The binder covers a largely helical surface of an actinomycete hotdog fold thioesterase, where a leucine-rich patch lies among charged side chains and a strand runs along one edge.

Target sequence: MTEELPVAQSVRTMLEGDRTCELLGIQVEFAKDGQSRATMRVRPDMVNGHAIVHGGLVFSLADTTFACAVNSYGPPVVTASADVTYLRPGSLGDVLVAEAVTRARRGRSLVCDVTVRCGEEIIAEFRGRGAQLKDDRGRPGG

The starting minibinder has 71 residues and meets this surface with two helices: DDDDDDEEDLRDLYLRDAYDFIRIIARIYRRYKRDNGDGGDDDDAAARRAVLRLLRHAQAYFNQYARYANS

Folding the sequences together gives this model.
Amino acid sequence: MTEELPVAQSVRTMLEGDRTCELLGIQVEFAKDGQSRATMRVRPDMVNGHAIVHGGLVFSLADTTFACAVNSYGPPVVTASADVTYLRPGSLGDVLVAEAVTRARRGRSLVCDVTVRCGEEIIAEFRGRGAQLKDDRGRPGG
Amino acid sequence: DDDDDDEEDLRDLYLRDAYDFIRIIARIYRRYKRDNGDGGDDDDAAARRAVLRLLRHAQAYFNQYARYANS
């Protein structure tokens, strides 16, 4: 039994204005109610000489997944800060799965955690903080 | 000591790759351009904005590890 896991319209609008997902091959599987999941396959053009994906790209996957989660409430959100801890390197050919959960909302402030995994192995833990824009004129796209 | 060595090794790996990040982003951008052909000026601008975003992610990544260097 599978529930539908839609991508909120606010997230679809955000993604249309951004080529990051196309550049990195990020697939957003769902984004609603302050939660999201996205995947990224580690390609040959993403690795160093040890066939390890660069940590900056793992950060980018986590940041994109965070943005999807926090923007899924509707109002656009700008990132105020983010922190990442790398626990295990990702390797060429891995499919990285990022899952974001908004932990707290107060006023326009949000805190959202992202866990990046390959299989059952945790690659990175990420915490982002964001602020919802005060009116609808704050468009994030290009 | 042993725990510190493990954390330091992983940190050192990512720190030594700082200059590689720019090269990797450039490589990803070249692949994108090959796959998408001669996109118009608007598509080129959108792709360049995404590259700048990735470079800012590199800056954030870099700043996180720079704090450890001062410990």
């Amino acid at each position: 039994m599978t529930e539908e896991l839609p991508v909120a319209q606010s997230v679809r609008t955000m993604l249309e204005g951004d080529r990051t997902c196309e550049l990195l091959g990020i697939q957003v599987e769902f984004a609603k109610d302050g939660q999201s999941r996205a995947t990224m396959r580690v390609r040959p053009d993403m690795v160093n000489g040890h066939a390890i994906v660069h940590g900056g790209l793992v950060f980018s996957l986590a940041d994109t997944t965070f943005a999807c989660a926090v923007n899924s409430y509707g109002p656009p959100v700008v990132t105020a800060s983010a922190d990442v801890t790398y626990l295990r390197p990702g390797s060429l050919g891995d499919v990285l799965v990022a899952e974001a959960v908004t932990r707290a909302r107060r006023g326009r402030s949000l805190v959202c955690d992202v866990t990046v995994r390959c299989g059952e192995e945790i690659i990175a833990e990420f915490r982002g903080r964001g602020a919802q824009l005060k009116d609808d004129r704050g468009r994030p796209g290009g | 000591d042993d725990d510190d060595d493990d954390e330091e090794d992983l940190r050192d790996l990512y720190l030594r790759d700082a200059y590689d990040f720019i090269r990797i982003i450039a490589r990803i951008y070249r692949r994108y351009k090959r796959d998408n052909g001669d996109g118009g000026d608007d598509d080129d601008a959108a792709a360049r904005r995404a590259v700048l975003r990735l470079l800012r992610h590199a800056q954030a990544y870099f700043n996180q590890y720079a704090r450890y260097a001062n410990s």

All structures and binding effects here are computed, not measured. Each mutant is compared with the working design, the best so far, and its changes are kept only where stated.

Problem: What does Y14G/I28K do in the binder's first helix?

Solution: It ranks far worse. Binder Tyr14 has no steady contact, but Ile28 nestles against target Leu23, Leu24, Asp45 and Leu57. A charge probably suits that greasy patch poorly, and glycine may loosen the helix, though the mutant cannot be placed reliably enough to tell.

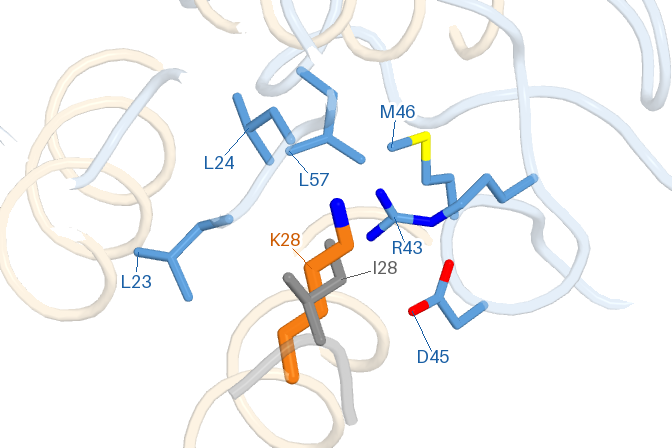
I28K overlaid on the earlier pose, with the old side chain gray, the new one orange, and target residues including Leu23, Leu24 and Leu57 blue. In every panel, a dashed line is a polar contact in that particular model; the description keeps to bonds found in a majority of the models.

Problem: How does R31Q/A50M, one change in each helix, fare?

Solution: It is predicted to diminish binding. Binder Gln31 removes a positive charge near target Arg43, while Met50 extends alanine's contact with target Arg19 to Thr20 and Leu23. The first helix loses packing elsewhere, so methionine may be propping the binder away.

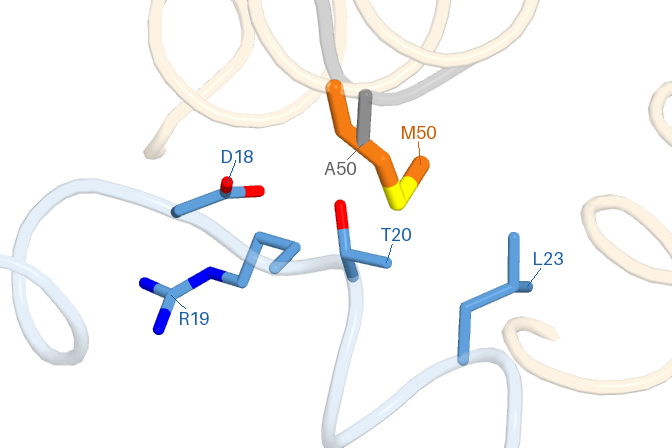
A50M beside target Arg19, Thr20 and Leu23.

Problem: What about two leucines in the second helix, A60L/Y61L?

Solution: The pair is expected to enhance affinity and is kept. Binder Leu60 rests on target Phe59, which alanine only grazed. Leu61 trades tyrosine's contacts with target His54, Gly55 and Tyr86 for Gly56 and Phe59. Covering that phenylalanine with nonpolar side chains plausibly explains the gain.

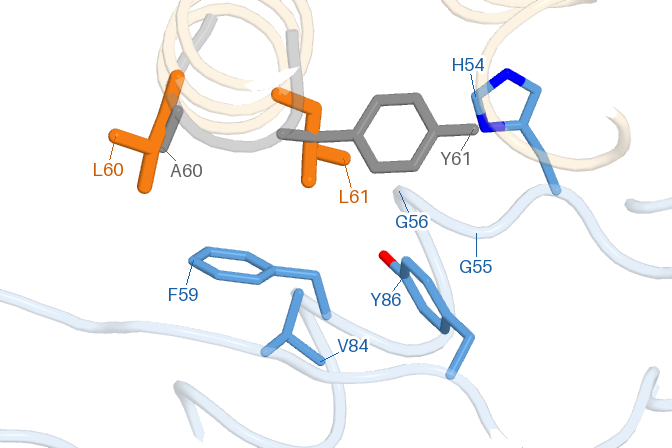
A60L and Y61L near target His54, Gly56, Phe59 and Tyr86.

Problem: Does V51T/R53Q alter the picture?

Solution: This mutant is predicted to bind more weakly. Binder position 51 skims target Leu23 either way. Gln53, however, gives up arginine's salt bridges to target Asp18 and Asp63 and hydrogen bonds to Thr20 and Thr64, suggesting that this acidic spot needs a positive partner.

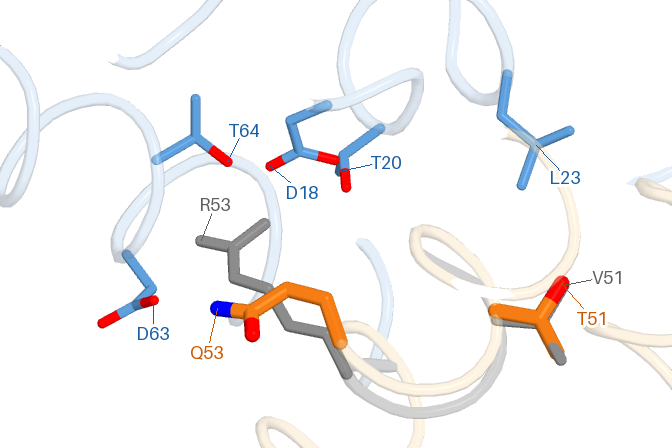
R53Q and V51T with target Asp18, Thr20, Leu23 and Asp63.

Problem: What comes of I28L/A50L?

Solution: Predicted binding is greatly diminished. Binder Leu28, branched differently from isoleucine, loses target Leu24, while Leu50 adds target Leu23 to alanine's contacts. Binder Phe21 also leaves target His54. Both changes are nonpolar, so shape is the likelier trouble.

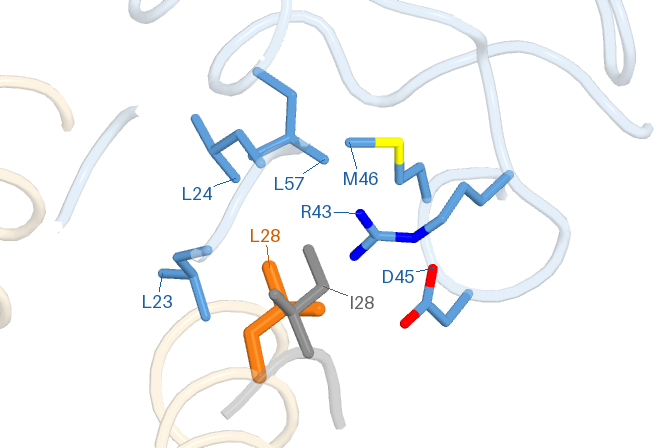
I28L among target Leu23, Leu24, Asp45 and Leu57.

Problem: How does the binder take to A46K/N70E?

Solution: The changes are predicted to boost binding and join the working design. Binder Ala46 touched only target Arg19. Lysine also lies along Gly17 and Asp18 and hydrogen-bonds to the backbones of Glu16 and Arg19. Binder Glu70 finds no steady partner, although its contribution cannot be separated.

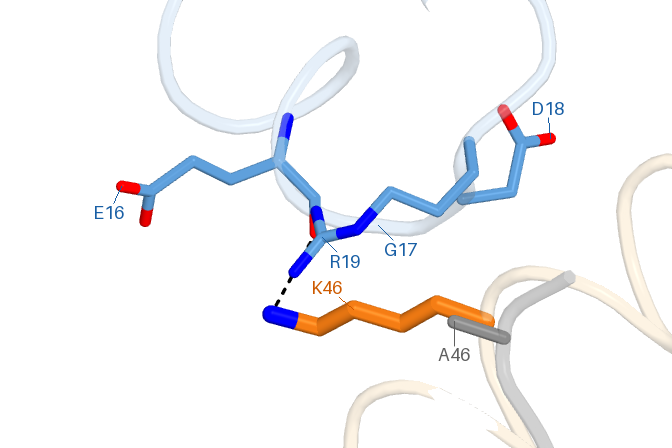
A46K alongside target Glu16, Gly17, Asp18 and Arg19.

Problem: Where does Y14M/F21K rank?

Solution: It ranks far worse, and no dependable binding position emerges. Binder Tyr14 had no lasting contact, whereas Phe21 lay against target His54, Gly56 and Leu57. A flexible, charged lysine is probably a poor substitute for that flat ring.

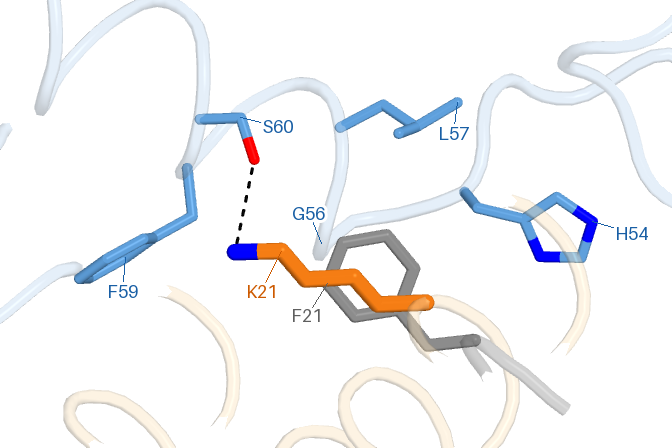
F21K near target His54, Gly56 and Leu57.

Problem: What if D43N/R53M removes two charges?

Solution: It is expected to reduce affinity. Binder Asn43 turns a salt bridge with target Arg19 into a hydrogen bond, and Met53 abandons the bridges to target Asp18 and Asp63. Lost charge pairing is the likely cost.

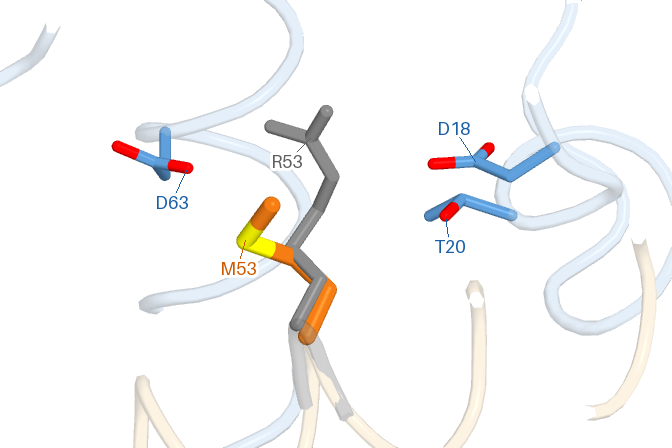
R53M with target Asp18, Thr20 and Asp63.

Problem: What does K46D/R56N bring?

Solution: The mutant is predicted to bind much more weakly. Binder Asp46 gains a salt bridge to target Arg19 but loses lysine's contacts with Glu16, Gly17 and Asp18. Binder position 56 has no steady contact either way. A short, acidic side chain may be ill suited to this stretch of the target.

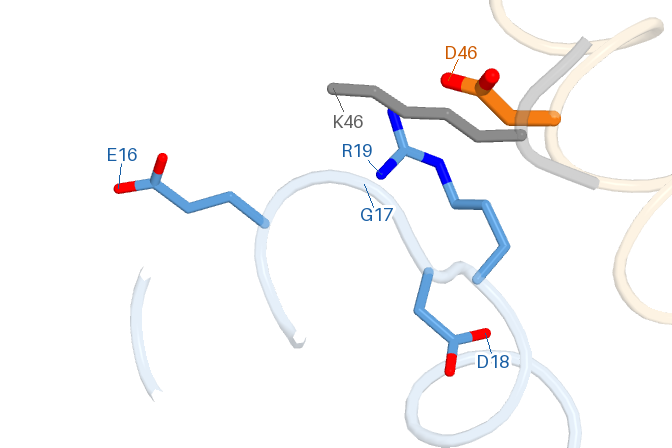
K46D beside target Glu16, Gly17, Asp18 and Arg19.

Problem: How does D17L/I24K play out in the first helix?

Solution: It is predicted to be very harmful. Binder Asp17 and Ile24 both met target His54. Now the binder shifts, with Leu17 on target Leu23 and Leu24, and Lys24 paired with target Asp18. Binder Arg27 loses its hydrogen bonds to the target backbone at Asp45 and Val47, and the new contacts apparently cannot compensate.

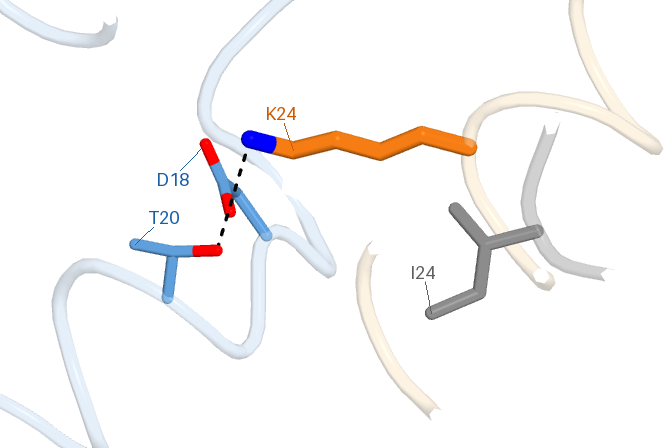
I24K with target Asp18 and Thr20, the old binder overlaid on the new pose.

Problem: What is the effect of K46L/R53K?

Solution: It is predicted to be harmless but no improvement, so the working design stays. Binder Leu46 loses the hydrogen bond to target Glu16 yet still covers Gly17 through Arg19. Lys53 keeps the bridge to target Asp18, drops Asp63 and hydrogen-bonds to Thr20. Packing may therefore suffice at 46, and a positive charge at 53.

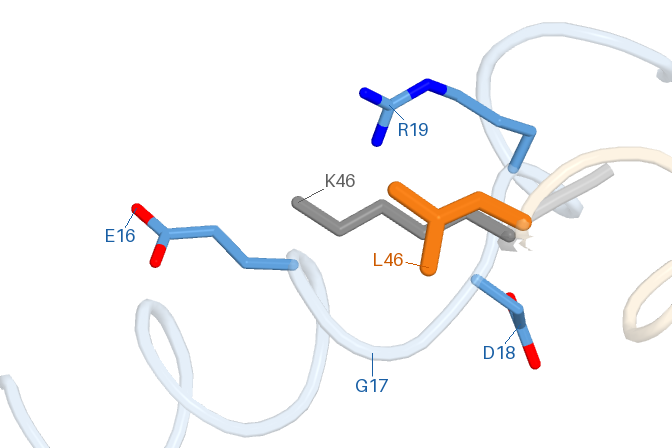
K46L alongside target Glu16, Gly17, Asp18 and Arg19.

Problem: What happens when Y32L/L60F removes one ring and adds another?

Solution: Affinity is expected to fall sharply. Binder Leu32 retains target Leu23 but loses tyrosine's reach to Arg19 and Glu22. Phe60 meets target Phe59, as leucine did. First-helix contacts with target His54 and Val47 also lapse, so either change may disturb how the binder sits.

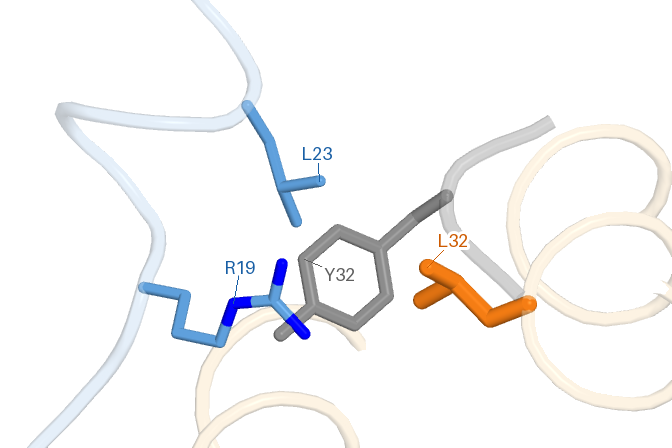
Y32L near target Arg19 and Leu23, the old binder overlaid on the new pose.

Problem: How does N36H/A50G compare?

Solution: It ranks better and becomes the working design. Binder position 36 has no steady contact before or after. Gly50 merely brushes target Asp18, Arg19, Thr20 and Leu23, where alanine packed. Reduced contact does not itself explain a gain, but the helix may have more room to settle.

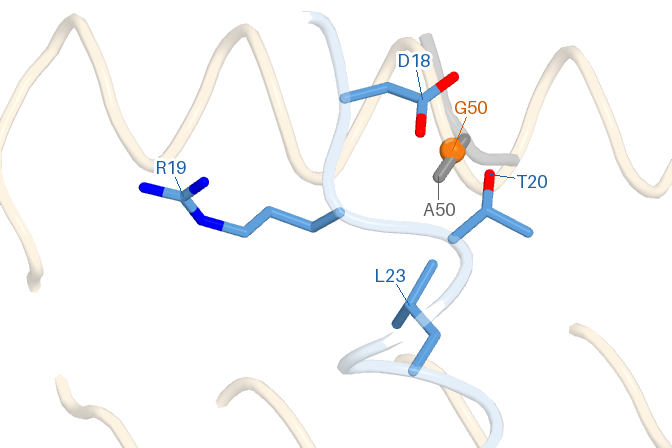
A50G facing target Asp18, Arg19, Thr20 and Leu23.

Problem: What do the conservative changes I28L/D43E do?

Solution: They are predicted to diminish binding. Binder Glu43 preserves the salt bridge to target Arg19, but Leu28 only skims the target leucines that isoleucine pressed against. This again suggests a preference for isoleucine's shape, though I28L is never tested alone.

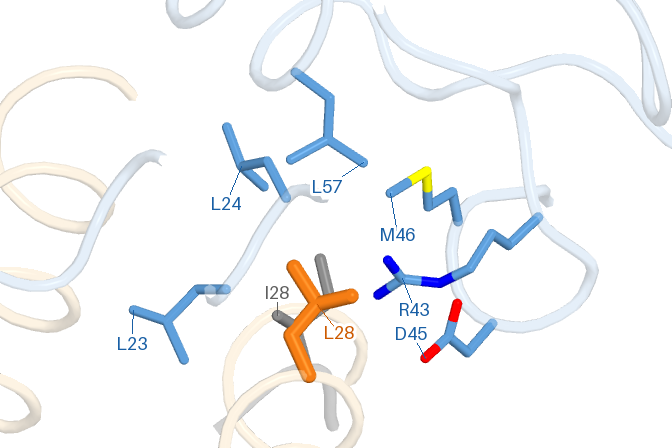
I28L with target Leu23, Leu24, Asp45 and Leu57.

Problem: What follows from D17S/R31W?

Solution: Weaker binding is predicted. Binder Ser17 loses aspartate's hydrogen bonds to target His54. Trp31 removes a like charge near target Arg43, but also the salt bridge that arginine now makes to target Asp45. Those polar links seem to outweigh any relief from repulsion.

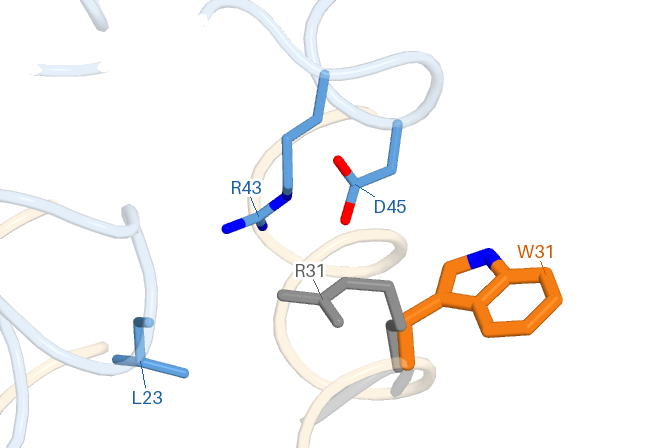
R31W near target Leu23, Arg43 and Asp45.

Problem: And the two amides of F21N/R67Q?

Solution: They are predicted to be harmful. Binder Asn21 hardly reaches target His54 and gives up the ring's packing on Gly56 and Leu57. Gln67 loses just a glancing contact with target Asp83, making the missing ring the likelier cause.

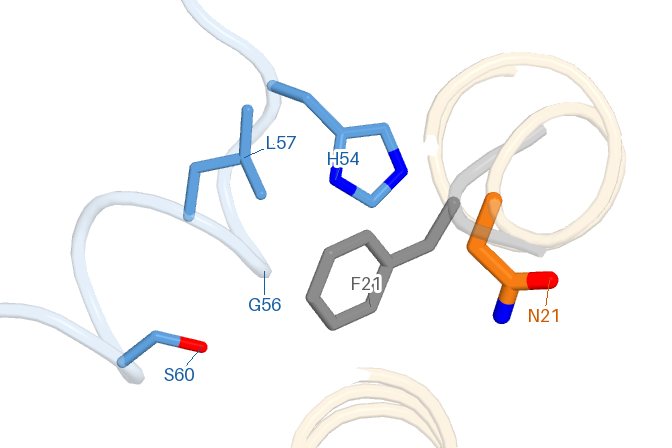
F21N beside target His54, Gly56 and Leu57.

Problem: How does Y32W/Q64S turn out?

Solution: It ranks worse. Binder Trp32 holds target Leu23 but loses Arg19 and Glu22. On the target's strand, binder Gln64 packed against Asp83 and Val84 and hydrogen-bonded to the Val84 backbone, while the shorter serine bonds to the Ala82 backbone instead. Lost packing at either site could be responsible.

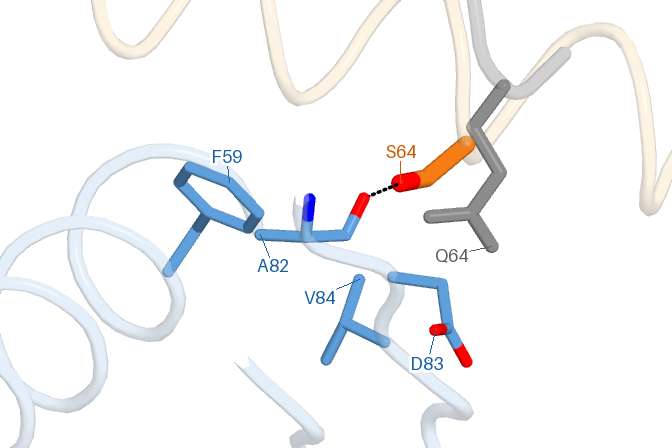
Q64S with target Ala82, Asp83 and Val84.

The best design overall carries A46K/A50G/N36H/A60L/Y61L/N70E. It ranks far better than the start, and its interface is predicted with confidence.

Final sequence: DDDDDDEEDLRDLYLRDAYDFIRIIARIYRRYKRDHGDGGDDDDAKARRGVLRLLRHAQLLFNQYARYAES

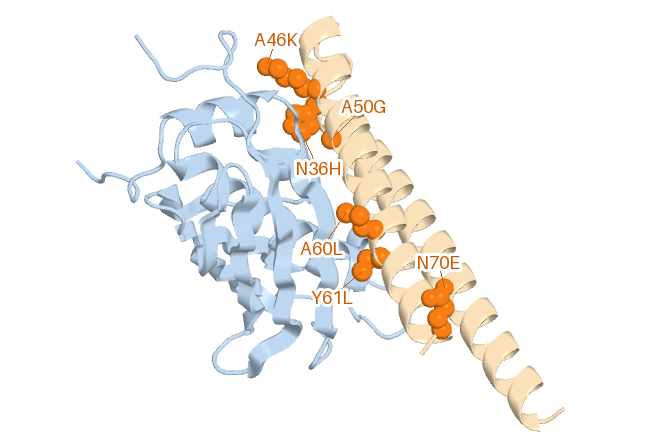
The final complex, with the target pale blue, the binder pale orange and side chains that differ from the start as orange spheres.

Because changes come in pairs, preferences at single positions are inferences. On the binder's first helix, the predictions favor an aromatic Phe21 and nonpolar Ile24 against target His54 and Leu57, Ile28 on the leucine patch, and Tyr32 across target Arg19, Glu22 and Leu23. Around these, binder Asp17 hydrogen-bonds to target His54, and binder Arg27 and Arg31 engage target Asp45.

On the second helix, they favor an acid at 43 for target Arg19, a side chain long enough to pack at 46, glycine at 50, and a positive charge at 53 for the target's aspartates. Binder Leu60 and Leu61 cover target Phe59, His57 hydrogen-bonds to target Ser60 and Asp63, and Gln64 reaches the strand. The predictions disfavor polar replacements at binder positions 21, 24 and 28, even leucine at 28, aspartate at 46, bulk at 50 and a neutral residue at 53.